# Fitting an antibody to a YCII-related domain

An acidic protein surface poses an awkward problem: a binder has to bury nonpolar patches without stranding the carboxylates and backbone groups beside them. The target here was a YCII-related domain-containing protein from Actinomycetota, possibly a single domain of it, and the binder was an antibody Fv. All structures were computed, and every verdict on binding is a prediction drawn from a modelled interface, with nothing measured.

Target: MRWSVGFVAEGDPATDAVVTMDEVVELADAVAPLNGIATGGNSTRYGAQIVVEAETREEAIARGRAQFDAAVVKAGLPGYPVVREEAISEFEDMMGEP

Starting Fv: VH: EVKLVESGGGLVQPGGSLKLSCAASGITFSNYEMSWVRQTPEKRLEWVAYITPDSSEKYYPDTVKGRFTISRDNAKNSLYLQMSSLRSEDTAMYYCARLRNFFDFFLFMDVWGAGTTVTVSS VL: DIQMTQSPSSLSASLGGKVTITCKASQDVALGFAWYQHKPGKGPRLLIQYLKKLAPDIPSRFTGSGSGRDYSFSISNLEPEDIAIYYCLQGQIPPTFGGGTQLEIK

Structure prediction before any mutation:
């Protein structure tokens, strides 16, 4: 089963460095092989949404988190705490055909 | 099919009030962030309101802040815009719009209604 | 707020031709960039998101590009149904649109 899994990382706006738009582009490049997109920048926030294969929501989040963390390292972004995570299965997202 | 239908537009005098509605169908409405966007007579598009799925966050540009209130009723699949202290520059076609991605910090609006017209004139 | 300067305000081209529309942003926007088409009597239609990613069912003759503060959008092989107003959008809150470009086909 395929899942769209999203993560948001957020630094402390008072003390952490601002994430540049170029850094978000690096994250987008890192998640492109995972059929992903990246978002954030001009703030202490960045995020990505990726596609994972899993049988359950919990497995999708665990696999997706490992891939997200690896992509953050590959992109050279600061490792800010993950503050939001969510997973939507292909059945929840694609329901609309009889 | 996903469908957004706005209603409640009309002619209002300056200083008046009006409430716009947007009925959503073909989607799980409670999963989506929503916005109102207007097109002025000069064909400018202006974002005017944003609301999270649970209504915990609402945002407005300075041009309407304090005068417009966005709200939603997820049980009725409905989005609202309460407008007060209306001015002639609020004359526009008002669109209801769904945001593309529930994790996205970029407010890309992927589904729009056909709009409802608000005219503020004496 | 991020200001978007779109040019030209109107444009005329021949069937089968190519047009290019530009937007300049007051700061870096990068992937937070999108293009819309708007025809009378309808809501705007998302064409391109994340700078250059086509929205679903949008033909590849629409292209987007740019970096830094300078962005462009092109339509090749112009068809009569491309007569519309086109808008750029930067999507960071508060989202802001360019002033629009009316495309005419002669």
């Amino acid at each position: 089963m395929r899942w769209s899994v999203g993560f948001v990382a957020e630094g402390d706006p008072a003390t952490d460095a601002v994430v540049t738009m170029d850094e978000v582009v690096e994250l987008a490049d890192a998640v492109a092989p995972l059929n992903g997109i990246a978002t954030g920048g001009n703030s202490t926030r960045y995020g990505a949404q990726i596609v994972v294969e899993a049988e359950t929501r919990e497995e999708a989040i665990a696999r997706g988190r490992a891939q997200f963390d690896a992509a953050v390292v590959k992109a050279g972004l600061p490792g800010y705490p993950v503050v939001r995570e969510e997973a939507i299965s292909e059945f929840e997202d694609m329901m609309g055909e009889p | 099919e996903v469908k957004l239908v706005e209603s409640g537009g009309g002619l209002v005098q300056p200083g008046g009030s009006l409430k716009l509605s947007c009925a959503a169908s073909g989607i799980t409405f409670s999963n989506y962030e929503m916005s109102w966007v207007r097109q002025t007579p000069e064909k400018r598009l202006e974002w005017v309101a944003y609301i999270t799925p649970d209504s915990s966050e609402k945002y407005y540009p300075d041009t309407v802040k304090g005068r417009f209130t966005i709200s939603r009723d997820n049980a009725k699949n409905s989005l609202y815009l309460q407008m007060s202290s209306l001015r002639s520059e609020d004359t526009a076609m008002y669109y209801c719009a769904r945001l593309r991605n529930f994790f996205d910090f970029f407010l890309f609006m992927d589904v729009w209604g056909a709009g409802t017209t608000v005219t503020v004139s004496s | 707020d991020i200001q978007m300067t779109q040019s030209p305000s109107s444009l005329s081209a021949s069937l089968g031709g190519k047009v290019t529309i530009t937007c300049k942003a007051s700061q870096d926007v990068a992937l937070g960039f999108a293009w819309y088409q708007h025809k009378p009597g309808k809501g705007p239609r998302l064409l391109i998101q994340y700078l250059k990613k086509l929205a679903p069912d949008i033909p590849s003759r629409f292209t987007g590009s740019g970096s830094g503060r300078d962005y462009s959008f092109s339509i090749s092989n112009l068809e009569p149904e491309d007569i519309a107003i086109y808008y750029c959008l930067q999507g960071q809150i508060p989202p802001t649109f360019g002033g629009g470009t009316q495309l005419e086909i002669k």

Residues are numbered sequentially along each chain, not by an antibody convention. A script chose the edits, and each candidate was built on and compared with the reference, the best design up to that point.

## CDR-H3 and the target's strands

The first candidate was heavy F102→L + F103→Y. F102 had rested on target E86 and I88, and F103 across target G6, V8 and R84 through E86. The predicted effect was a looser hold. L102 kept only E86 and Y103 only R84, although heavy N101 picked up target Q49. Lost packing on the strands probably explained the decline, but neither edit was tested alone.

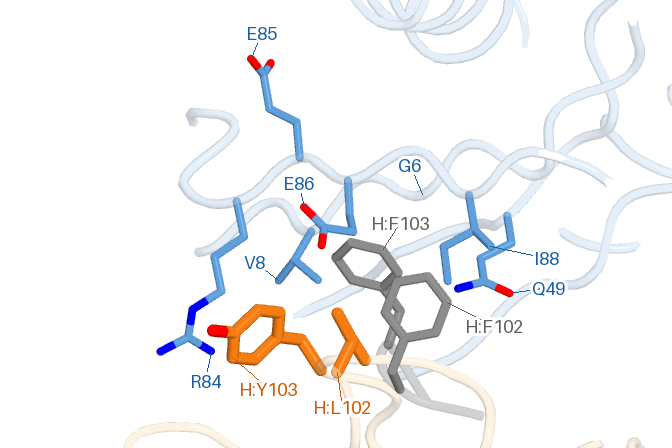
Heavy F102→L + F103→Y near target V8, R84, E86 and I88, with old side chains gray, new ones orange and target residues blue. Dashes in these pictures mark polar contacts in a single prediction; the text follows the consensus of the predictions, so the two can differ.

Next came heavy F105→Y + light Q92→A. F105 had lain against target V8, T39, G40 and R45, with a backbone hydrogen bond to T39, while Q92 had hydrogen-bonded to target N42. Predicted affinity was flagged as sharply down. No reliable pose emerged. Alanine cannot make glutamine's side-chain bond, but the added hydroxyl could also have contributed.

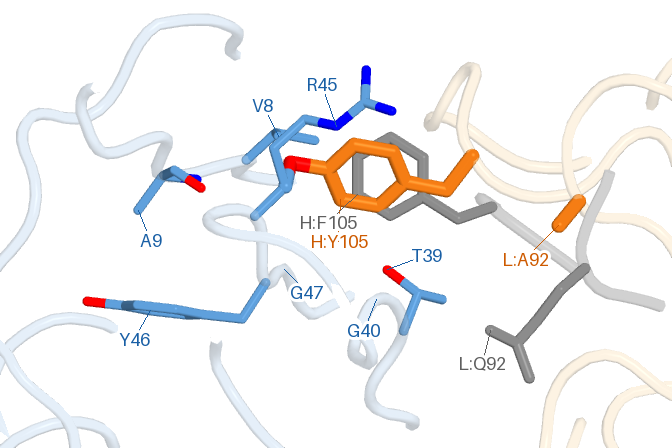
Heavy F105→Y + light Q92→A, with target V8, T39, G40 and R45.

Heavy F102→I + F105→Y changed the ring on target E86 and I88 together with the ring beside target T39 and G40. It seemed to leave predicted affinity far lower. Again the complex could not be placed with confidence, so no contacts explained the result. F105→Y was common to both collapses, though never alone.

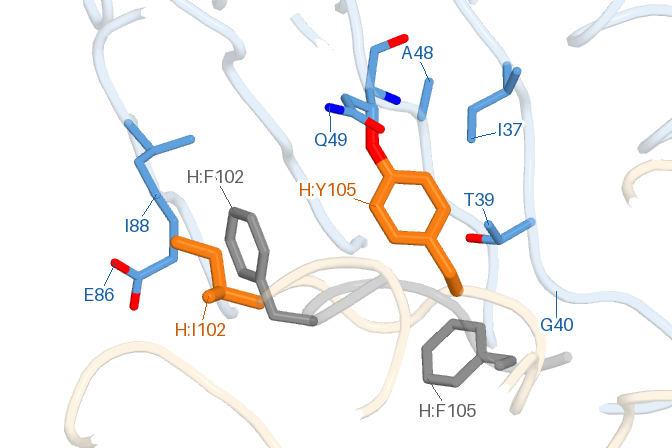
Heavy F102→I + F105→Y, with target T39, G40, E86 and I88.

Heavy F102→D + light L31→V altered the same contact with target E86 and I88, plus a leucine seated on target helix residues V24 and V25. The takeaway was that predicted binding deteriorated greatly. D102 touched target Q49 instead, and V31 only grazed target V24, V25, A28 and A38. A carboxylate was probably unwelcome near E86, and valine may have been too short to pack well.

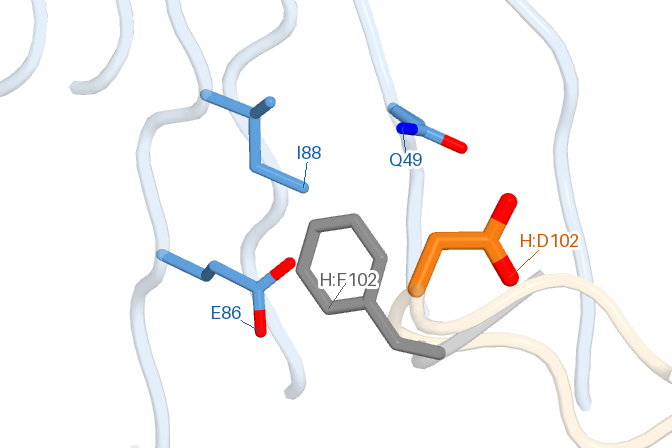
Heavy F102→D, with target Q49, E86 and I88.

Heavy F103→H + D104→T replaced the ring spanning target G6, V8 and R84 through E86, and the aspartate hydrogen-bonded to target T39. In this binder, the pair greatly reduced predicted binding. There was no trustworthy pose to inspect. A smaller, polar ring may have covered the strands poorly, or threonine may have missed the bond.

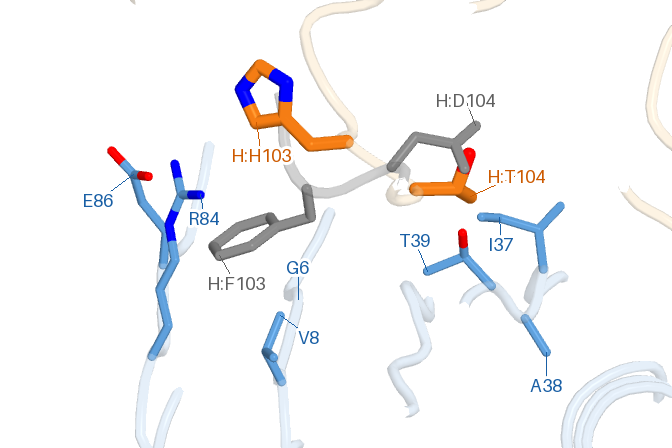
Heavy F103→H + D104→T laid onto the reference pose, with target G6, V8, T39, R84 and E86.

## The light-chain edge and the heavy loops

Heavy D104→E + light D28→E lengthened two acids, the first bonded to target T39 and the second, through its backbone, to target N42. In this variant, the modelled hold was weaker. E104 touched T39 without a hydrogen bond, and E28 lay on target M21, near the like charge of target D22. Light Q92 also lost its bond to N42, while heavy F103 gained target Q49. With charge unchanged, the extra length probably upset the hydrogen-bond geometry.

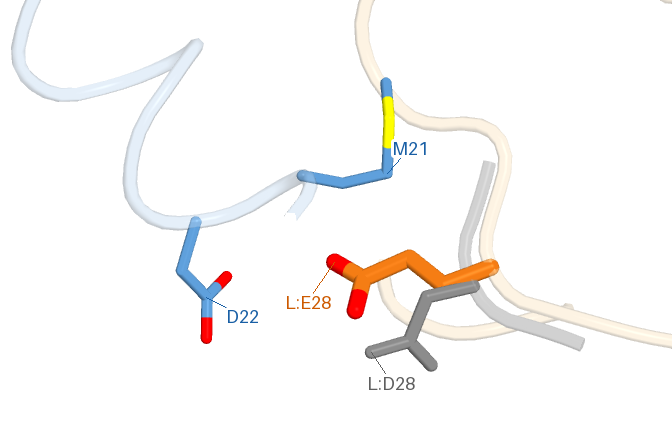
Light D28→E, with target M21 and D22.

Heavy F102→H + light A30→L changed the ring on target E86 and I88 and an alanine touching target M21. The predicted effect was a tighter hold, and this candidate became the reference. H102 hydrogen-bonded to E86 and, through its backbone, to target R84. L30 spread over target M21, D22 and V25. Histidine plausibly suited this site by offering the carboxylate a donor while remaining a flat ring, and leucine covered more helix. Either edit or both could have supplied the gain.

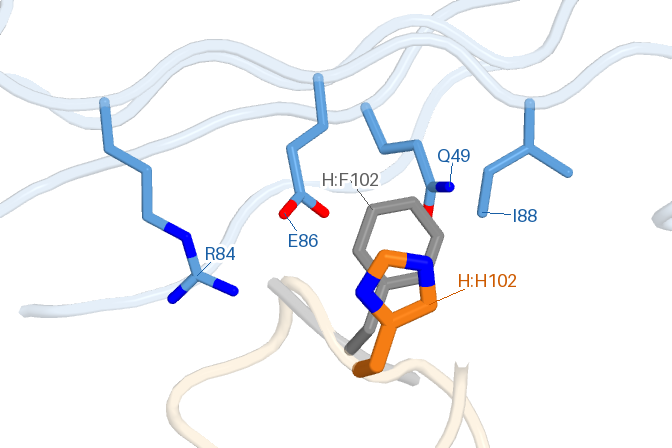
Heavy F102→H, with target Q49, R84, E86 and I88.

In heavy N31→R + F106→Y, the asparagine had lacked a lasting target contact, and the phenylalanine had leaned on target M21 and T39. Predicted affinity was flagged as up, and both edits were carried forward. R31 reached the backbone of target E92. Y106 kept the old packing and added both contact and a hydrogen bond with the backbone of target G40. Each edit thus seemed to satisfy an accessible backbone group, though their shares could not be separated.

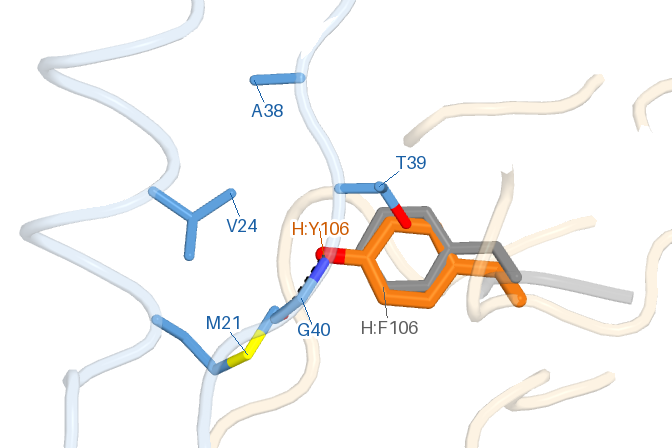
Heavy F106→Y, with target M21, T39 and G40.

Heavy R98→F + Y106→L replaced an arginine that brushed target G96 and P98, and the tyrosine on target M21, T39 and G40. It appeared to leave predicted affinity much lower. The model found no dependable pose. Leucine lacked both the ring and the hydroxyl, and changing R98 at the base of CDR-H3 might have disturbed the whole loop.

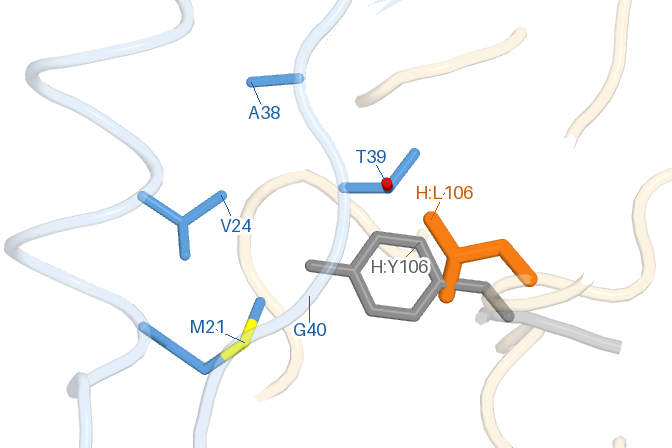
Heavy Y106→L, with target M21, T39 and G40.

## CDR-H1 and the centre of the site

Heavy R31→H + Y32→S changed the arginine bonded to the backbone of target E92 and a tyrosine that covered target G96 and bonded to its backbone. Here the takeaway was that predicted binding held about steady, and the reference stayed. Neither new residue kept a persistent target contact. These peripheral bonds therefore seemed to be worth little, perhaps because water could replace them.

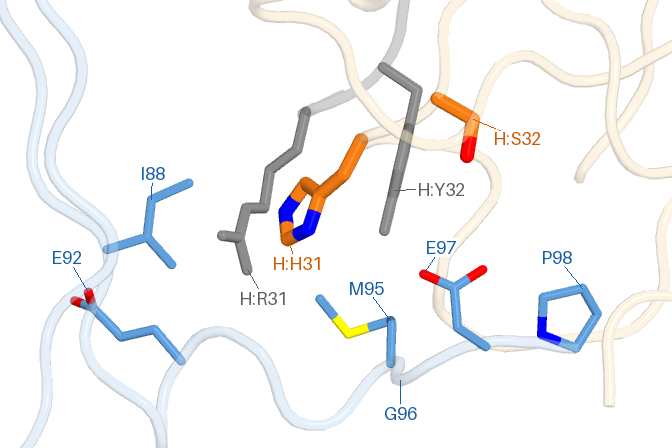
Heavy R31→H + Y32→S, with target E92 and G96.

Heavy N101→D + F105→Y altered an amide bonded to target Q49 and the ring against target V8, T39, G40, R45 and Y46. In this binder, the pair reduced predicted binding. D101 kept the Q49 bond but brought negative charge near target E86. Y105 retained the backbone bond to T39 and added one to R45, yet lost packing on T39 and Y46. Heavy R31 also let go of target E92. Tyrosine could evidently be accommodated, but repulsion or poorer packing probably outweighed its new bond.

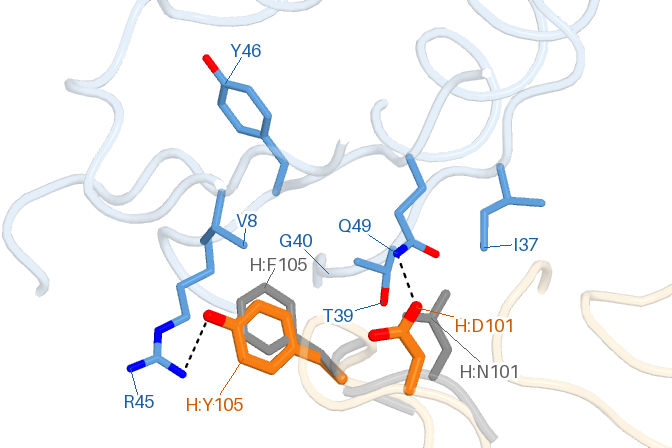
Heavy N101→D + F105→Y, with target V8, T39, R45, Y46 and Q49.

Heavy T28→P + light L31→F changed a threonine skimming target M95 and G96 and the leucine on target V24 and V25. In this variant, the modelled hold was far weaker. P28 made no stable contact, F31 met target V24, A28 and A38, and the pose moved. Despite some new contacts elsewhere, heavy F103 lost target V8 and R84, and heavy R31 lost target E92. The bulkier ring may have levered the Fv out of position, though proline could also have reshaped CDR-H1.

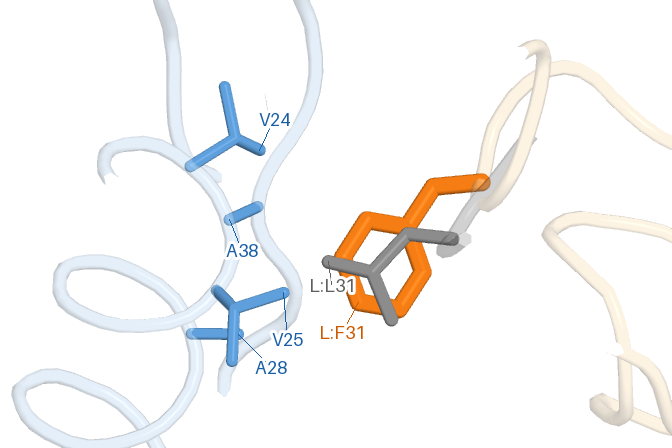
Light L31→F, with target V24, V25, A28 and A38.

Heavy F103→K + light G32→I replaced the ring over target G6, V8 and R84 through E86, and a glycine in faint contact with target M21. The predicted effect was a much looser hold. No convincing pose remained. Lysine might seem suited to nearby glutamates, but it offered no flat face and could have been repelled by R84. Isoleucine may also have crowded the glycine's place.

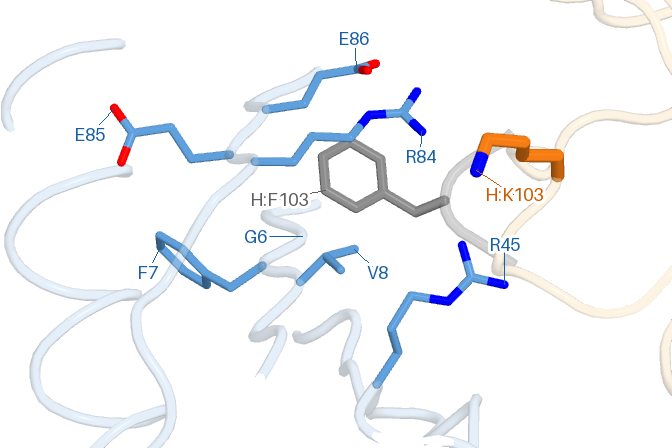
Heavy F103→K laid onto the reference pose, with target G6, V8, R84, E85 and E86.

## The target's tail and helical flank

Heavy Y32→F + light P56→H removed the hydroxyl from the tyrosine bonded to target G96 and replaced a proline with no regular target contact. Predicted affinity was flagged as up, making this the reference. F32 only grazed G96, while H56 settled against target E97 and P98. Heavy R100 also gained E97, and heavy V2 and V111 gained P98. Broader enclosure of the target's tail likely outweighed the lost bond, although neither edit was isolated.

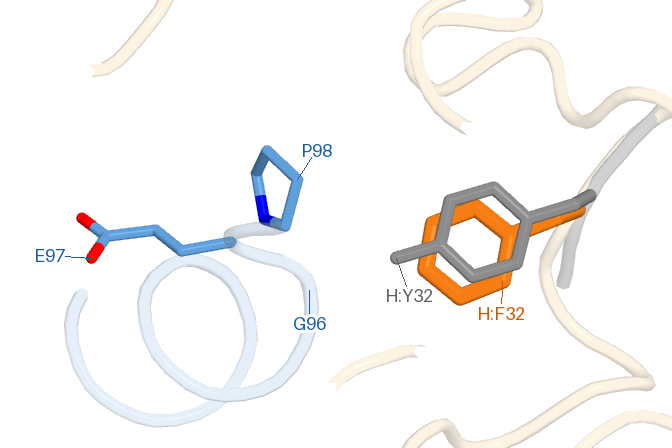
Heavy Y32→F, with target G96, E97 and P98.

Light D28→L + L31→A changed two residues facing the helix. D28 had touched target M21, near target D22, and bonded through its backbone to target N42, while L31 had covered target V24 and V25. The pair seemed to leave predicted affinity far lower. L28 kept only M21, A31 lost steady contact, and the Fv shifted. Heavy D104 and F105 lost their bonds to target T39, and heavy Y106 lost M21. New contacts, including a salt bridge from heavy E33 to target R84, did not compensate. Removing the leucine's support probably cost more than relieving the repulsion gained.

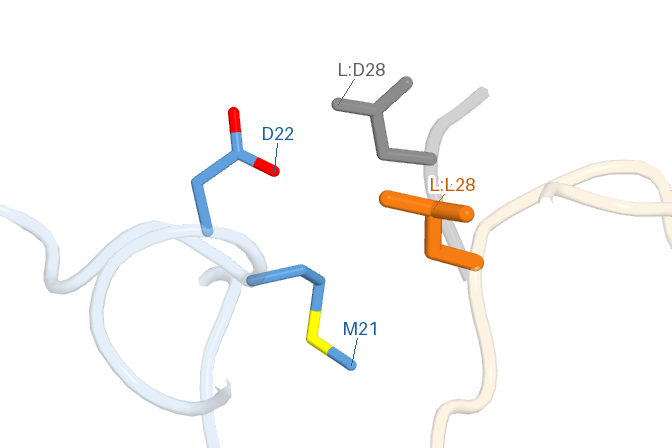
Light D28→L, with target M21 and D22.

## What the predictions favored

The best design carried heavy N31→R + Y32→F + F102→H + F106→Y and light A30→L + P56→H. Its modelled interface was confident, and its predicted binding was far better than at the start.

Final Fv: VH: EVKLVESGGGLVQPGGSLKLSCAASGITFSRFEMSWVRQTPEKRLEWVAYITPDSSEKYYPDTVKGRFTISRDNAKNSLYLQMSSLRSEDTAMYYCARLRNHFDFYLFMDVWGAGTTVTVSS VL: DIQMTQSPSSLSASLGGKVTITCKASQDVLLGFAWYQHKPGKGPRLLIQYLKKLAHDIPSRFTGSGSGRDYSFSISNLEPEDIAIYYCLQGQIPPTFGGGTQLEIK

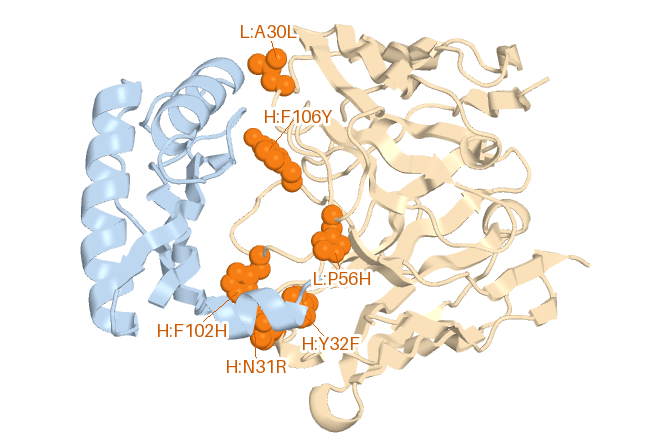
The final complex, with the target pale blue, the binder pale orange and side chains that differ from the start as orange spheres.

Since all edits came in pairs, the preferences at single positions remained inferences. The predictions favored phenylalanine at heavy 103 and 105 over the strands around target V8, with the short acid heavy D104 bonded to target T39. Beside this core they favored hydrogen-bond donors: heavy N101 for target Q49, heavy H102 for target E86 and heavy Y106 for the backbone of target G40.

On the helix bearing target M21, V24 and V25, they favored leucines at light 30 and 31, with light D28 and Q92 bonded to nearby target N42. At the tail, packing around target E97 and P98, including by light H56, appeared more valuable than the CDR-H1 hydrogen bonds.

The predictions argued against new negative charge near target E86, longer acids at heavy 104 and light 28, more polar replacements for heavy F103 or F105, and anything smaller or bulkier than leucine at light 31.